Client: How does a binder grip a sheet where tyrosines and greasy side chains lie interspersed with charges? That is the problem posed by this RHS repeat protein from Bacteroidales.

The target sequence: MDRLVKVTDTEGNVTTSVYDMGDRRTEVNHPASGITTFTYDALGNVITKQTANLKKEGKTINYEYDYGRLAAINYPDHPENNVKYHYGGINSSYNRIGRLMLREDGSGAIEYYYGKMGEVLKTVRTLIVPNQAVATYITQWKYDSHNRLLEMIYPDEEKVTYGYNLGGR

The starting design, a helical minibinder of 86 residues: GKQQKEARKIARKYIKEELKIIEYALSYNSDDDFDEIELEELLQEAQRELEEKFKDEFPDLSDQEIIVLVNSIFIPHVIIFLILRR

Co-folded model of the target and the binder:
């Protein structure tokens, strides 16, 4: 049997959710946005989302998976904004095997570089701005011997440092 | 440069506030397990909202400069947000 759940936020707004017998959320009804529905594949992954506006058009947002990992988001009205995720294969460098290597959308891409412990060492943001050459922005992170964040380095080399001597953070 | 650093200081406050809103939304919308798609969509919406807030806060910057500013600050702070939640 389907299960109905109501949740009231701190402002008194009531959101109603419907769950199927597998405890997967198939419907959310929020007063401000209306009814949103979801469908699932046999593995329990969300494959479609339909907002109230998309229902009027008979369209859905579609999700694709690669070995159970989110690989694509397809927007029916704005396919120029589609998102693609690429994961490192067996021959990948920079410790990317099995990890997110590249996220791309209409604005460009983000490429990830990892250390041996799976920590993000740097990202390379490629940004496509109309009427400009493609630009890249590199952000870097450094970690201590216990794999705790010590430093973030912005593309213009400004640094933010993190201390753990007083609070263990 | 130098103007980038001053704008970045102001912008960090807005990003910190926006990330708190995302954390609250994840808690509120999740009597279920955390969902990768929900996080992706919340981050996309937060970036759009930050772009609009930055247009208001930095009226002398072009739309292109706003896009660059947001991308240079928002993505790095999303990574920190994810690191600190692990």
């Amino acid at each position: 049997m389907d299960r109905l759940v109501k949740v009231t936020d701190t402002e008194g707004n009531v959101t109603t959710s419907v769950y199927d017998m597998g405890d997967r959320r198939t419907e959310v009804n929020h007063p401000a946005s209306g009814i949103t529905t979801f469908t699932y594949d046999a593995l329990g992954n969300v494959i479609t989302k339909q907002t109230a506006n998309l229902k009027k058009e008979g369209k859905t947002i579609n999700y694709e998976y690669d070995y159970g990992r989110l690989a694509a988001i397809n927007y029916p009205d704005h396919p120029e904004n589609n998102v693609k995720y690429h994961y490192g294969g067996i021959n990948s460098s920079y410790n990317r095997i099995g990890r997110l290597m590249l996220r791309e959308d209409g604005s460009g891409a983000i490429e990830y570089y990892y250390g041996k412990m799976g920590e993000v060492l740097k990202t390379v943001r490629t940004l496509i701005v109309p009427n400009q050459a493609v630009a890249t922005y590199i952000t870097q992170w450094k970690y201590d011997s216990h794999n705790r964040l010590l430093e973030m380095i912005y593309p213009d080399e400004e640094k933010v440092t993190y201390g753990y001597n007083l609070g263990g953070r | 440069g130098k103007q980038q650093k001053e704008a970045r200081k102001i912008a960090r406050k807005y990003i910190k506030e926006e990330l708190k809103i995302i954390e609250y939304a994840l808690s509120y919308n999740s009597d279920d397990d955390f969902d990768e798609i929900e996080l992706e969509e919340l981050l996309q919406e937060a970036q759009r909202e930050l772009e609009e807030k930055f247009k208001d806060e930095f009226p002398d910057l072009s739309d292109q400069e706003i896009i660059v500013l947001v991308n240079s600050i928002f993505i790095p702070h999303v990574i920190i947000f994810l690191i600190l939640r692990r």

Consultant: It has to cover nonpolar surface while finding partners for the polar groups it buries. Every structure and outcome here is a computed prediction, untested by experiment. Changes always refer to the binder, and each step is compared with the incumbent, the best design so far.

Client: If the starting design acquires E36→N + E41→Q, which way does binding move?

Consultant: Downward, most likely. In helix 2, E41 forms a salt bridge with the target's K49 and a hydrogen bond to its Y63, while E36 only grazes its L70. The variant has no reliable pose. Losing the salt bridge is a plausible cause, but both charges go together.

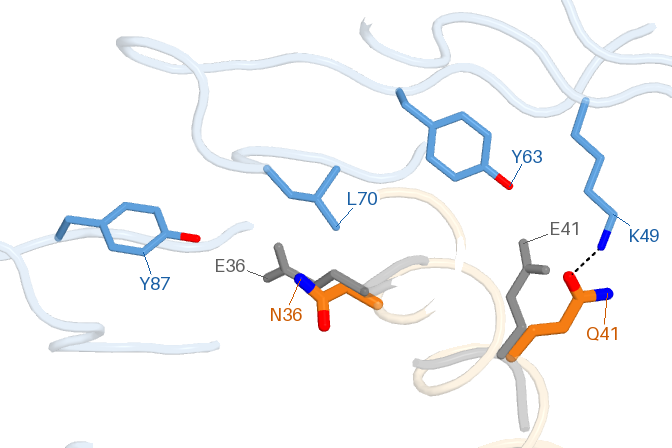
E41→Q + E36→N near the target's K49, Y63 and L70, with old side chains gray, new ones orange and target residues blue. The close-ups each come from a single predicted structure, whose polar contacts are dashed; the description keeps to bonds found in a majority of the models.

Client: Evaluate E40→M against the incumbent.

Consultant: It probably underperforms. E40, also in helix 2, rests on the target's I73, hydrogen-bonds to its Y85 and pairs with its R103. Methionine offers greasy contact but cannot replace those polar bonds, which may be why no clear pose emerges.

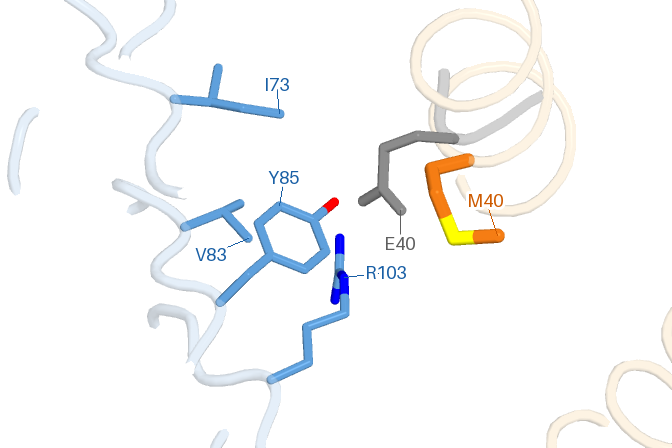
E40→M with the target's I73, Y85 and R103.

Client: True or false: E41→V + N71→Y + I83→V would outperform the incumbent.

Consultant: False, it is predicted to fall far behind, with no dependable placement. Valine removes the charge facing the target's K49. In helix 3, a bulky ring replaces N71, which hydrogen-bonds to the target's R125, and position 83 shortens where it meets the target's Y143. Any of these could contribute.

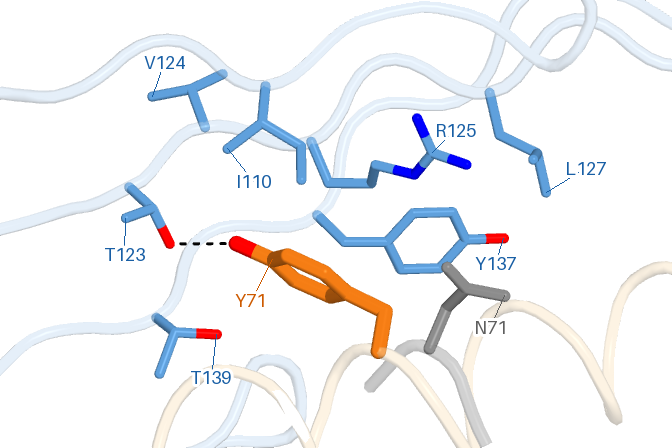
N71→Y with the target's R125, L127 and Y137.

Client: Where would Q64→R + H77→S + I83→L take binding?

Consultant: Probably nowhere. Along helix 3, R64 keeps contact with the target's V129 and adds Q132. S77 gives up histidine's faint touch on the target's M152 and Y154, and L83 merely brushes its Y143. Small gains and losses may cancel.

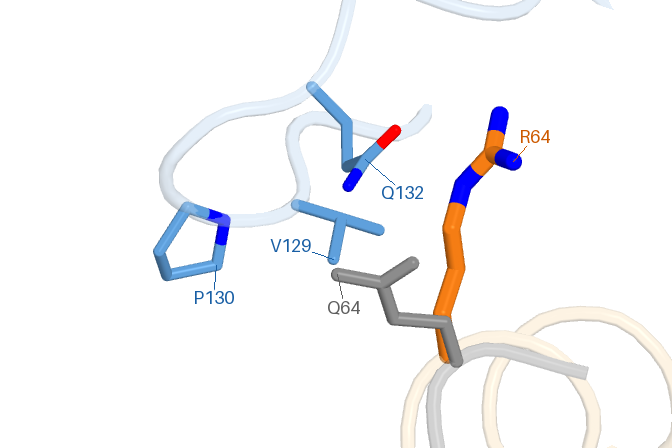
Q64→R beside the target's V129 and Q132.

Client: How does R8→K + D33→S compare?

Consultant: It probably outperforms the incumbent. In helix 1, K8 preserves arginine's salt bridges to the target's D156 and E158 and its contact with Y154. S33, in helix 2, lightly touches the target's G44 and V46, where aspartate has no steady contact. Neighboring F34 settles against the target's R25, F38 and V46, although binder K5 and I37 each lose a contact. That seating may explain the gain, but neither change is isolated. Both carry forward.

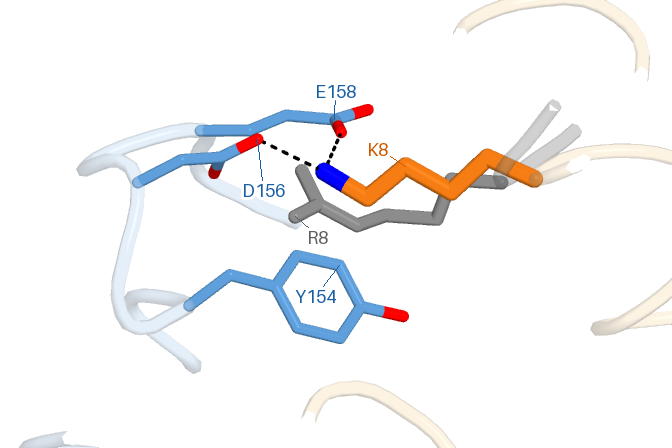
R8→K with the target's Y154, D156 and E158.

Client: True or false: E41→D would beat this new incumbent.

Consultant: False, the two are expected to tie. The shorter acid keeps the salt bridge to the target's K49 but loses the hydrogen bond to its Y63, suggesting that the charge matters more. E41 stays.

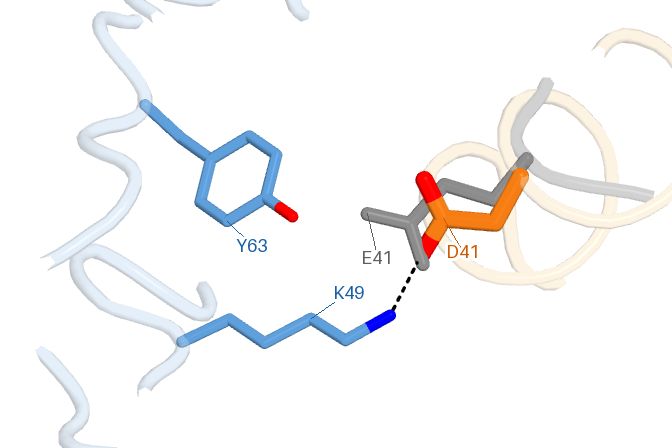
E41→D with the target's K49 and Y63.

Client: Suppose the incumbent acquires E40→R. Which way does binding go?

Consultant: Downward, most likely. A positive charge now sits near the target's R103, in place of the salt bridge and the hydrogen bond to its Y85. Contacts with the target's Y63, Y75 and L127 also disappear, despite gains at Y137 and W141. Together with methionine's result, this suggests that position 40 needs its acid.

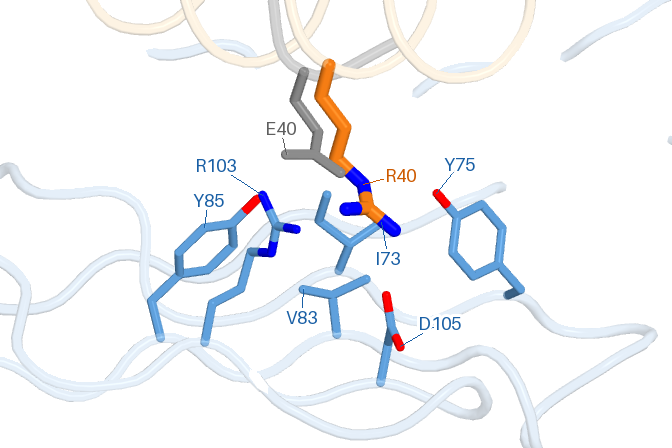
E40→R with the target's I73, Y85 and R103.

Client: Assess F34→W + I67→R + I80→F.

Consultant: It probably matches the incumbent, in a shifted pose. W34 keeps the target's F38 and V46, loses R25 and hydrogen-bonds to Y40. In helix 3, R67 trades contact with the target's L127 for a hydrogen bond to its I128 backbone. F80 loses isoleucine's hold on the target's L149 and M152 and finds no steady replacement. The exchanges appear to balance, and none is kept.

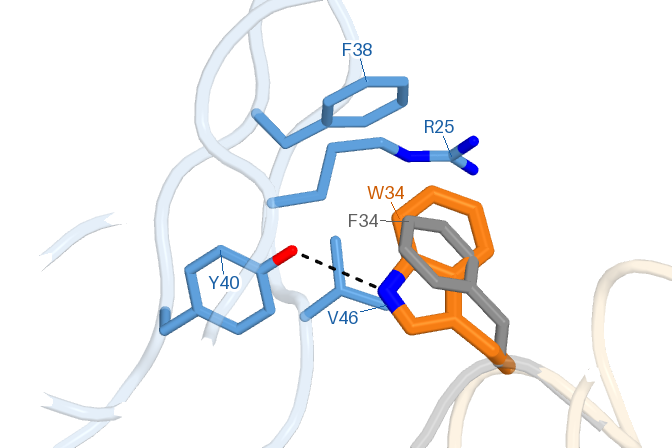
F34→W with the target's R25, F38, Y40 and V46.

Client: True or false: K8→R + E36→P + E40→L would outperform the incumbent.

Consultant: False, it is predicted to do far worse, and its placement is uncertain. Arginine at 8 already suits the target's acids in the starting design, so the other changes are likelier suspects. Proline could distort helix 2 beside the target's L70, and leucine cannot pair with its R103.

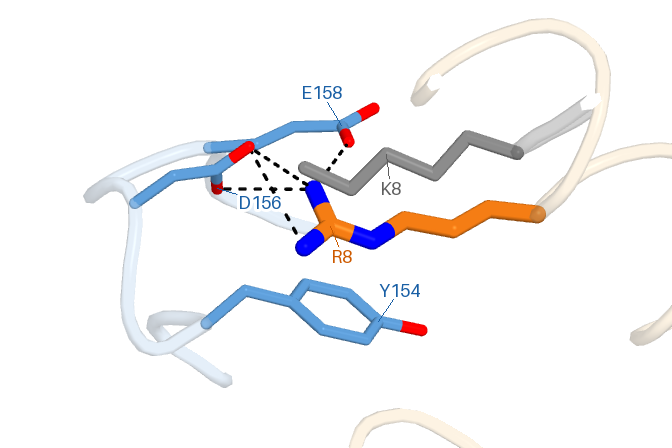
K8→R with the target's Y154, D156 and E158.

Client: What happens to binding with R12→M + E40→R + E41→D?

Consultant: It most likely drops steeply, with no credible pose. In helix 1, R12 hydrogen-bonds to the target's Y154 and pairs with its E158, and methionine can replace neither bond. E40→R is already unfavorable alone and E41→D neutral, so the extra damage may come from M12 or from the combination.

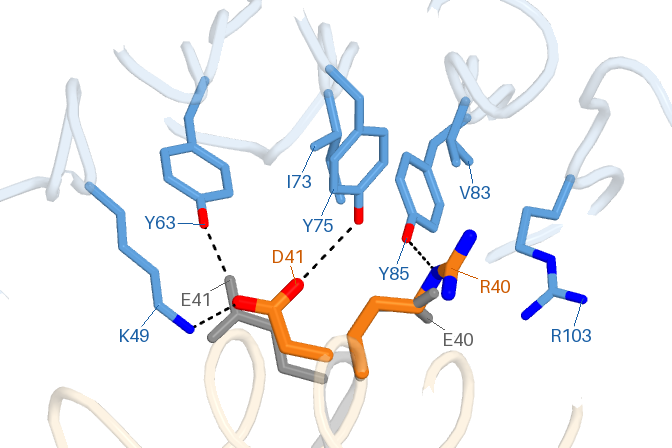
E40→R + E41→D with the target's K49, Y63, Y85 and R103.

Client: Evaluate E41→N + I79→K.

Consultant: It probably underperforms by a wide margin, and no pose is trustworthy. I79, in helix 3, nestles against the target's Y112, V120 and W141, where burying a lysine should be costly. Asparagine also removes the charge paired with the target's K49, so the blame cannot be divided.

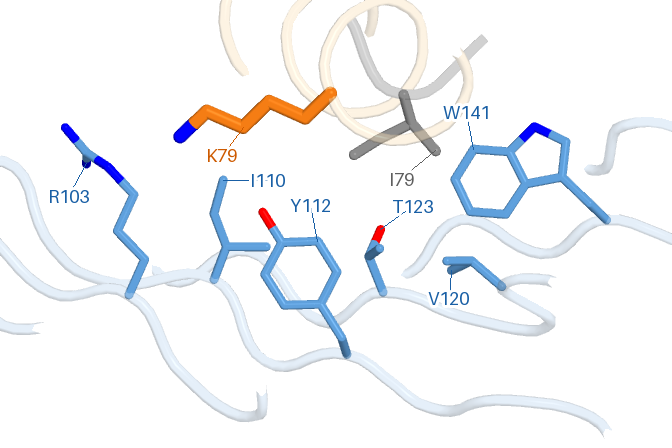
I79→K with the target's Y112, V120 and W141.

Client: True or false: P76→T would improve on the incumbent.

Consultant: False, it is expected to underperform. This helix 3 proline lies against the target's T139, M152 and Y154, whereas threonine just skims its Y112. The pose shifts, and binder R12 and H77 both lose hydrogen bonds to the target's Y154. Proline often disrupts helices, but here its ring, or a bend it imposes, seems to fit the surface.

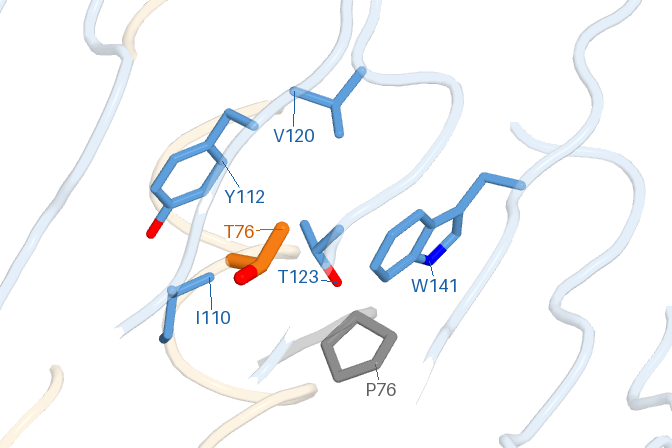
P76→T near the target's Y112 and W141, with the old binder laid onto the new pose.

Client: If the incumbent acquires I80→T, which way does binding move?

Consultant: Upward, most likely, and by a lot. Isoleucine leans on the target's L149 and M152, while threonine hydrogen-bonds to its W141 and touches its Y162. Further along helix 3, I83 gains the target's V120 and W141, and L84 takes over L149. A small side chain with a hydroxyl apparently satisfies the tryptophan's ring NH and lets the helix end seat more closely. T80 joins the incumbent.

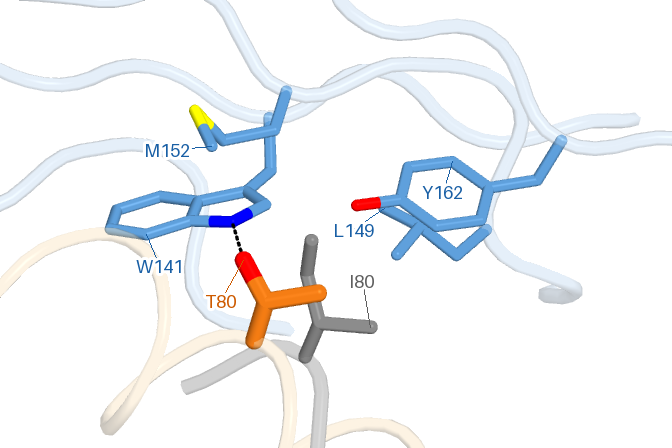
I80→T with the target's W141, L149, M152 and Y162.

Client: How does V68→I measure up?

Consultant: It probably matches the incumbent. Both side chains lie against the target's Y137 from helix 3, and the extra carbon finds no new partner. V68 stays.

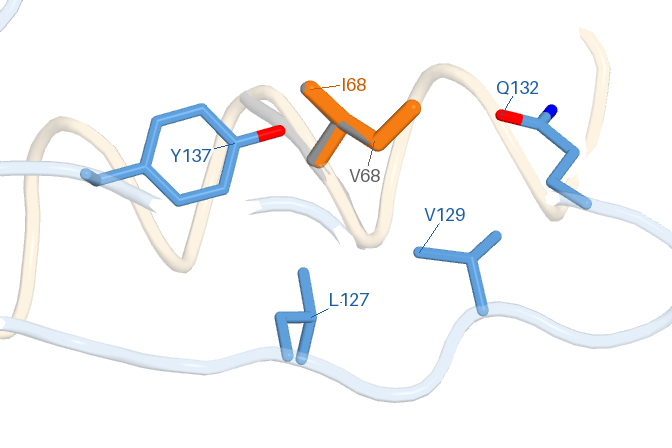
V68→I with the target's L127 and Y137.

Client: True or false: E36→Q would outperform the incumbent.

Consultant: False, the prediction is a tie, so E36 stays. Either residue rests on the target's L70, and the charge looks dispensable. That points toward position 41 in the earlier E36→N + E41→Q loss, though asparagine is shorter and could behave differently.

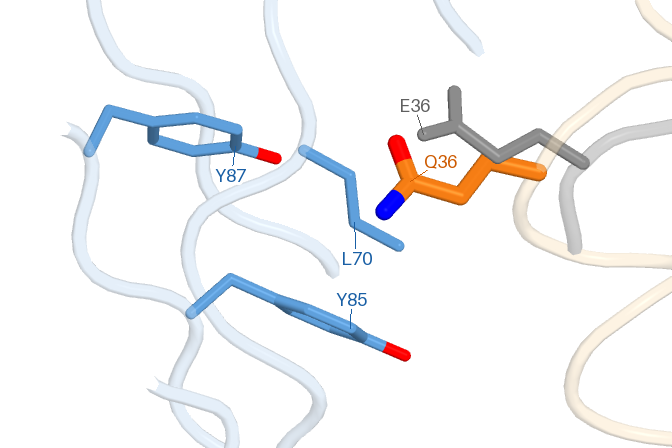
E36→Q beside the target's L70.

Client: Which direction does binding take with Q44→R + Q64→A + N71→D?

Consultant: Upward, most likely. D71 turns a hydrogen bond with the target's R125 into a salt bridge, keeps contact with its L127 and adds hydrogen bonds to its Y137. In helix 2, R44 exchanges a hydrogen bond to the target's Y75 for contact with Y75 and N81. A64 touches the target's Q132 instead of V129. Binder S72 gains a backbone hydrogen bond with the target's Y137, while E41 loses its bond to Y63. The new charge pair is an appealing explanation, but the changes arrive together, and all three carry forward.

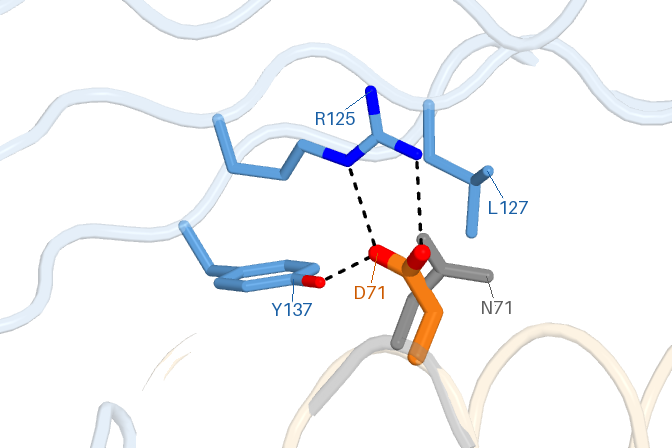
N71→D with the target's R125, L127 and Y137.

Client: Evaluate D31→N + I37→V.

Consultant: It probably matches the incumbent, which stays. Position 31, in a loop, has no lasting target contact either way. V37, in helix 2, retains the target's V46 and Y63 and adds L70. Binder E41 regains the target's Y63 and R44 pairs with its D105, yet these extra contacts bring no predicted advantage.

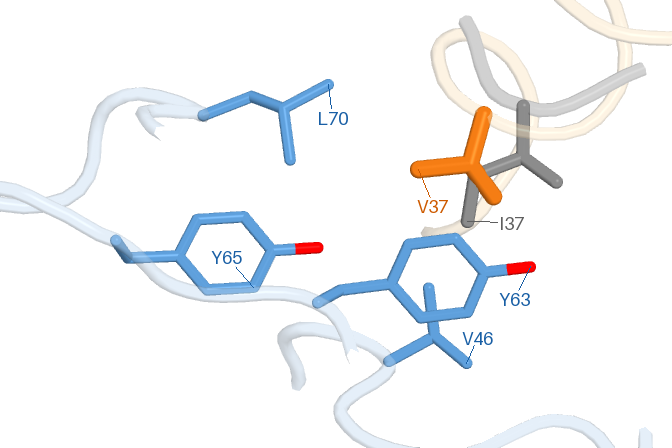
I37→V with the target's V46, Y63 and L70.

Client: True or false: F74→H would outperform the incumbent.

Consultant: False, it is predicted to do far worse, with no reliable pose. F74, in helix 3, has no steady target contact, so the contacts do not explain this. It may support the binder's own fold, which a more polar ring could unsettle.

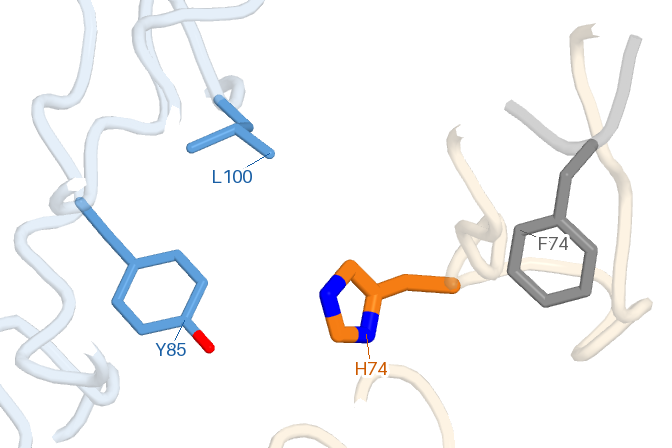
F74→H near the target's Y85 and L100, with the variant laid onto the earlier design's pose.

Client: Which design comes out best overall?

Consultant: The one carrying R8→K + D33→S + Q44→R + Q64→A + N71→D + I80→T. It is predicted to bind far better than the start, with a confidently modelled interface.

Its sequence: GKQQKEAKKIARKYIKEELKIIEYALSYNSDDSFDEIELEELLREAQRELEEKFKDEFPDLSDAEIIVLVDSIFIPHVITFLILRR

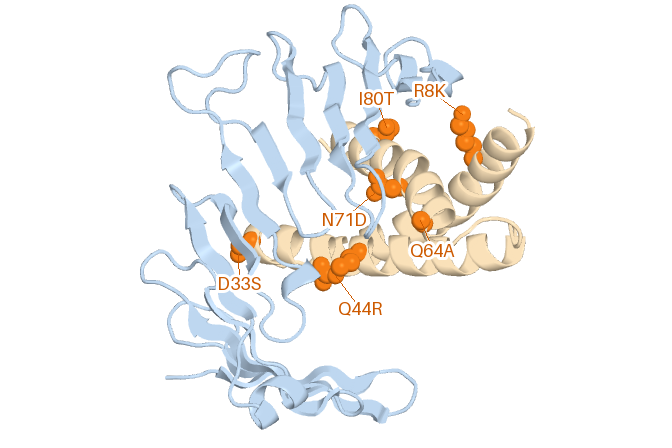
The whole final complex, with the target pale blue, the binder pale orange and side chains that differ from the start as orange spheres.

Client: So what does this target want from a binder?

Consultant: The predictions favor matched charges around a closely fitted nonpolar center. On helix 2, they favor glutamate at 40 for the target's R103 and Y85, and either acid at 41 for its K49. An aromatic at 34 and a branched nonpolar residue at 37 cover the target's patch around F38, V46 and Y63. On helix 1, positive side chains at 8 and 12 face the target's Y154, D156 and E158.

On helix 3, they favor proline at 76 and threonine at 80, whose hydroxyl meets the target's W141 in the clearest single gain. Nonpolar residues at 79, 83 and 84 cover the surface around that tryptophan. Aspartate at 71 suits the target's R125, and arginine at 44 lies against its Y75, though their benefit appears only jointly with A64.

The predictions disfavor neutralizing or reversing the charge at 40, and replacing P76 with threonine or F74 with histidine. Losing the acid at 41 and putting lysine at 79 also look risky, though both appear only alongside other changes. Conservative swaps at 36, 37 and 68 seem tolerated but offer no predicted gain.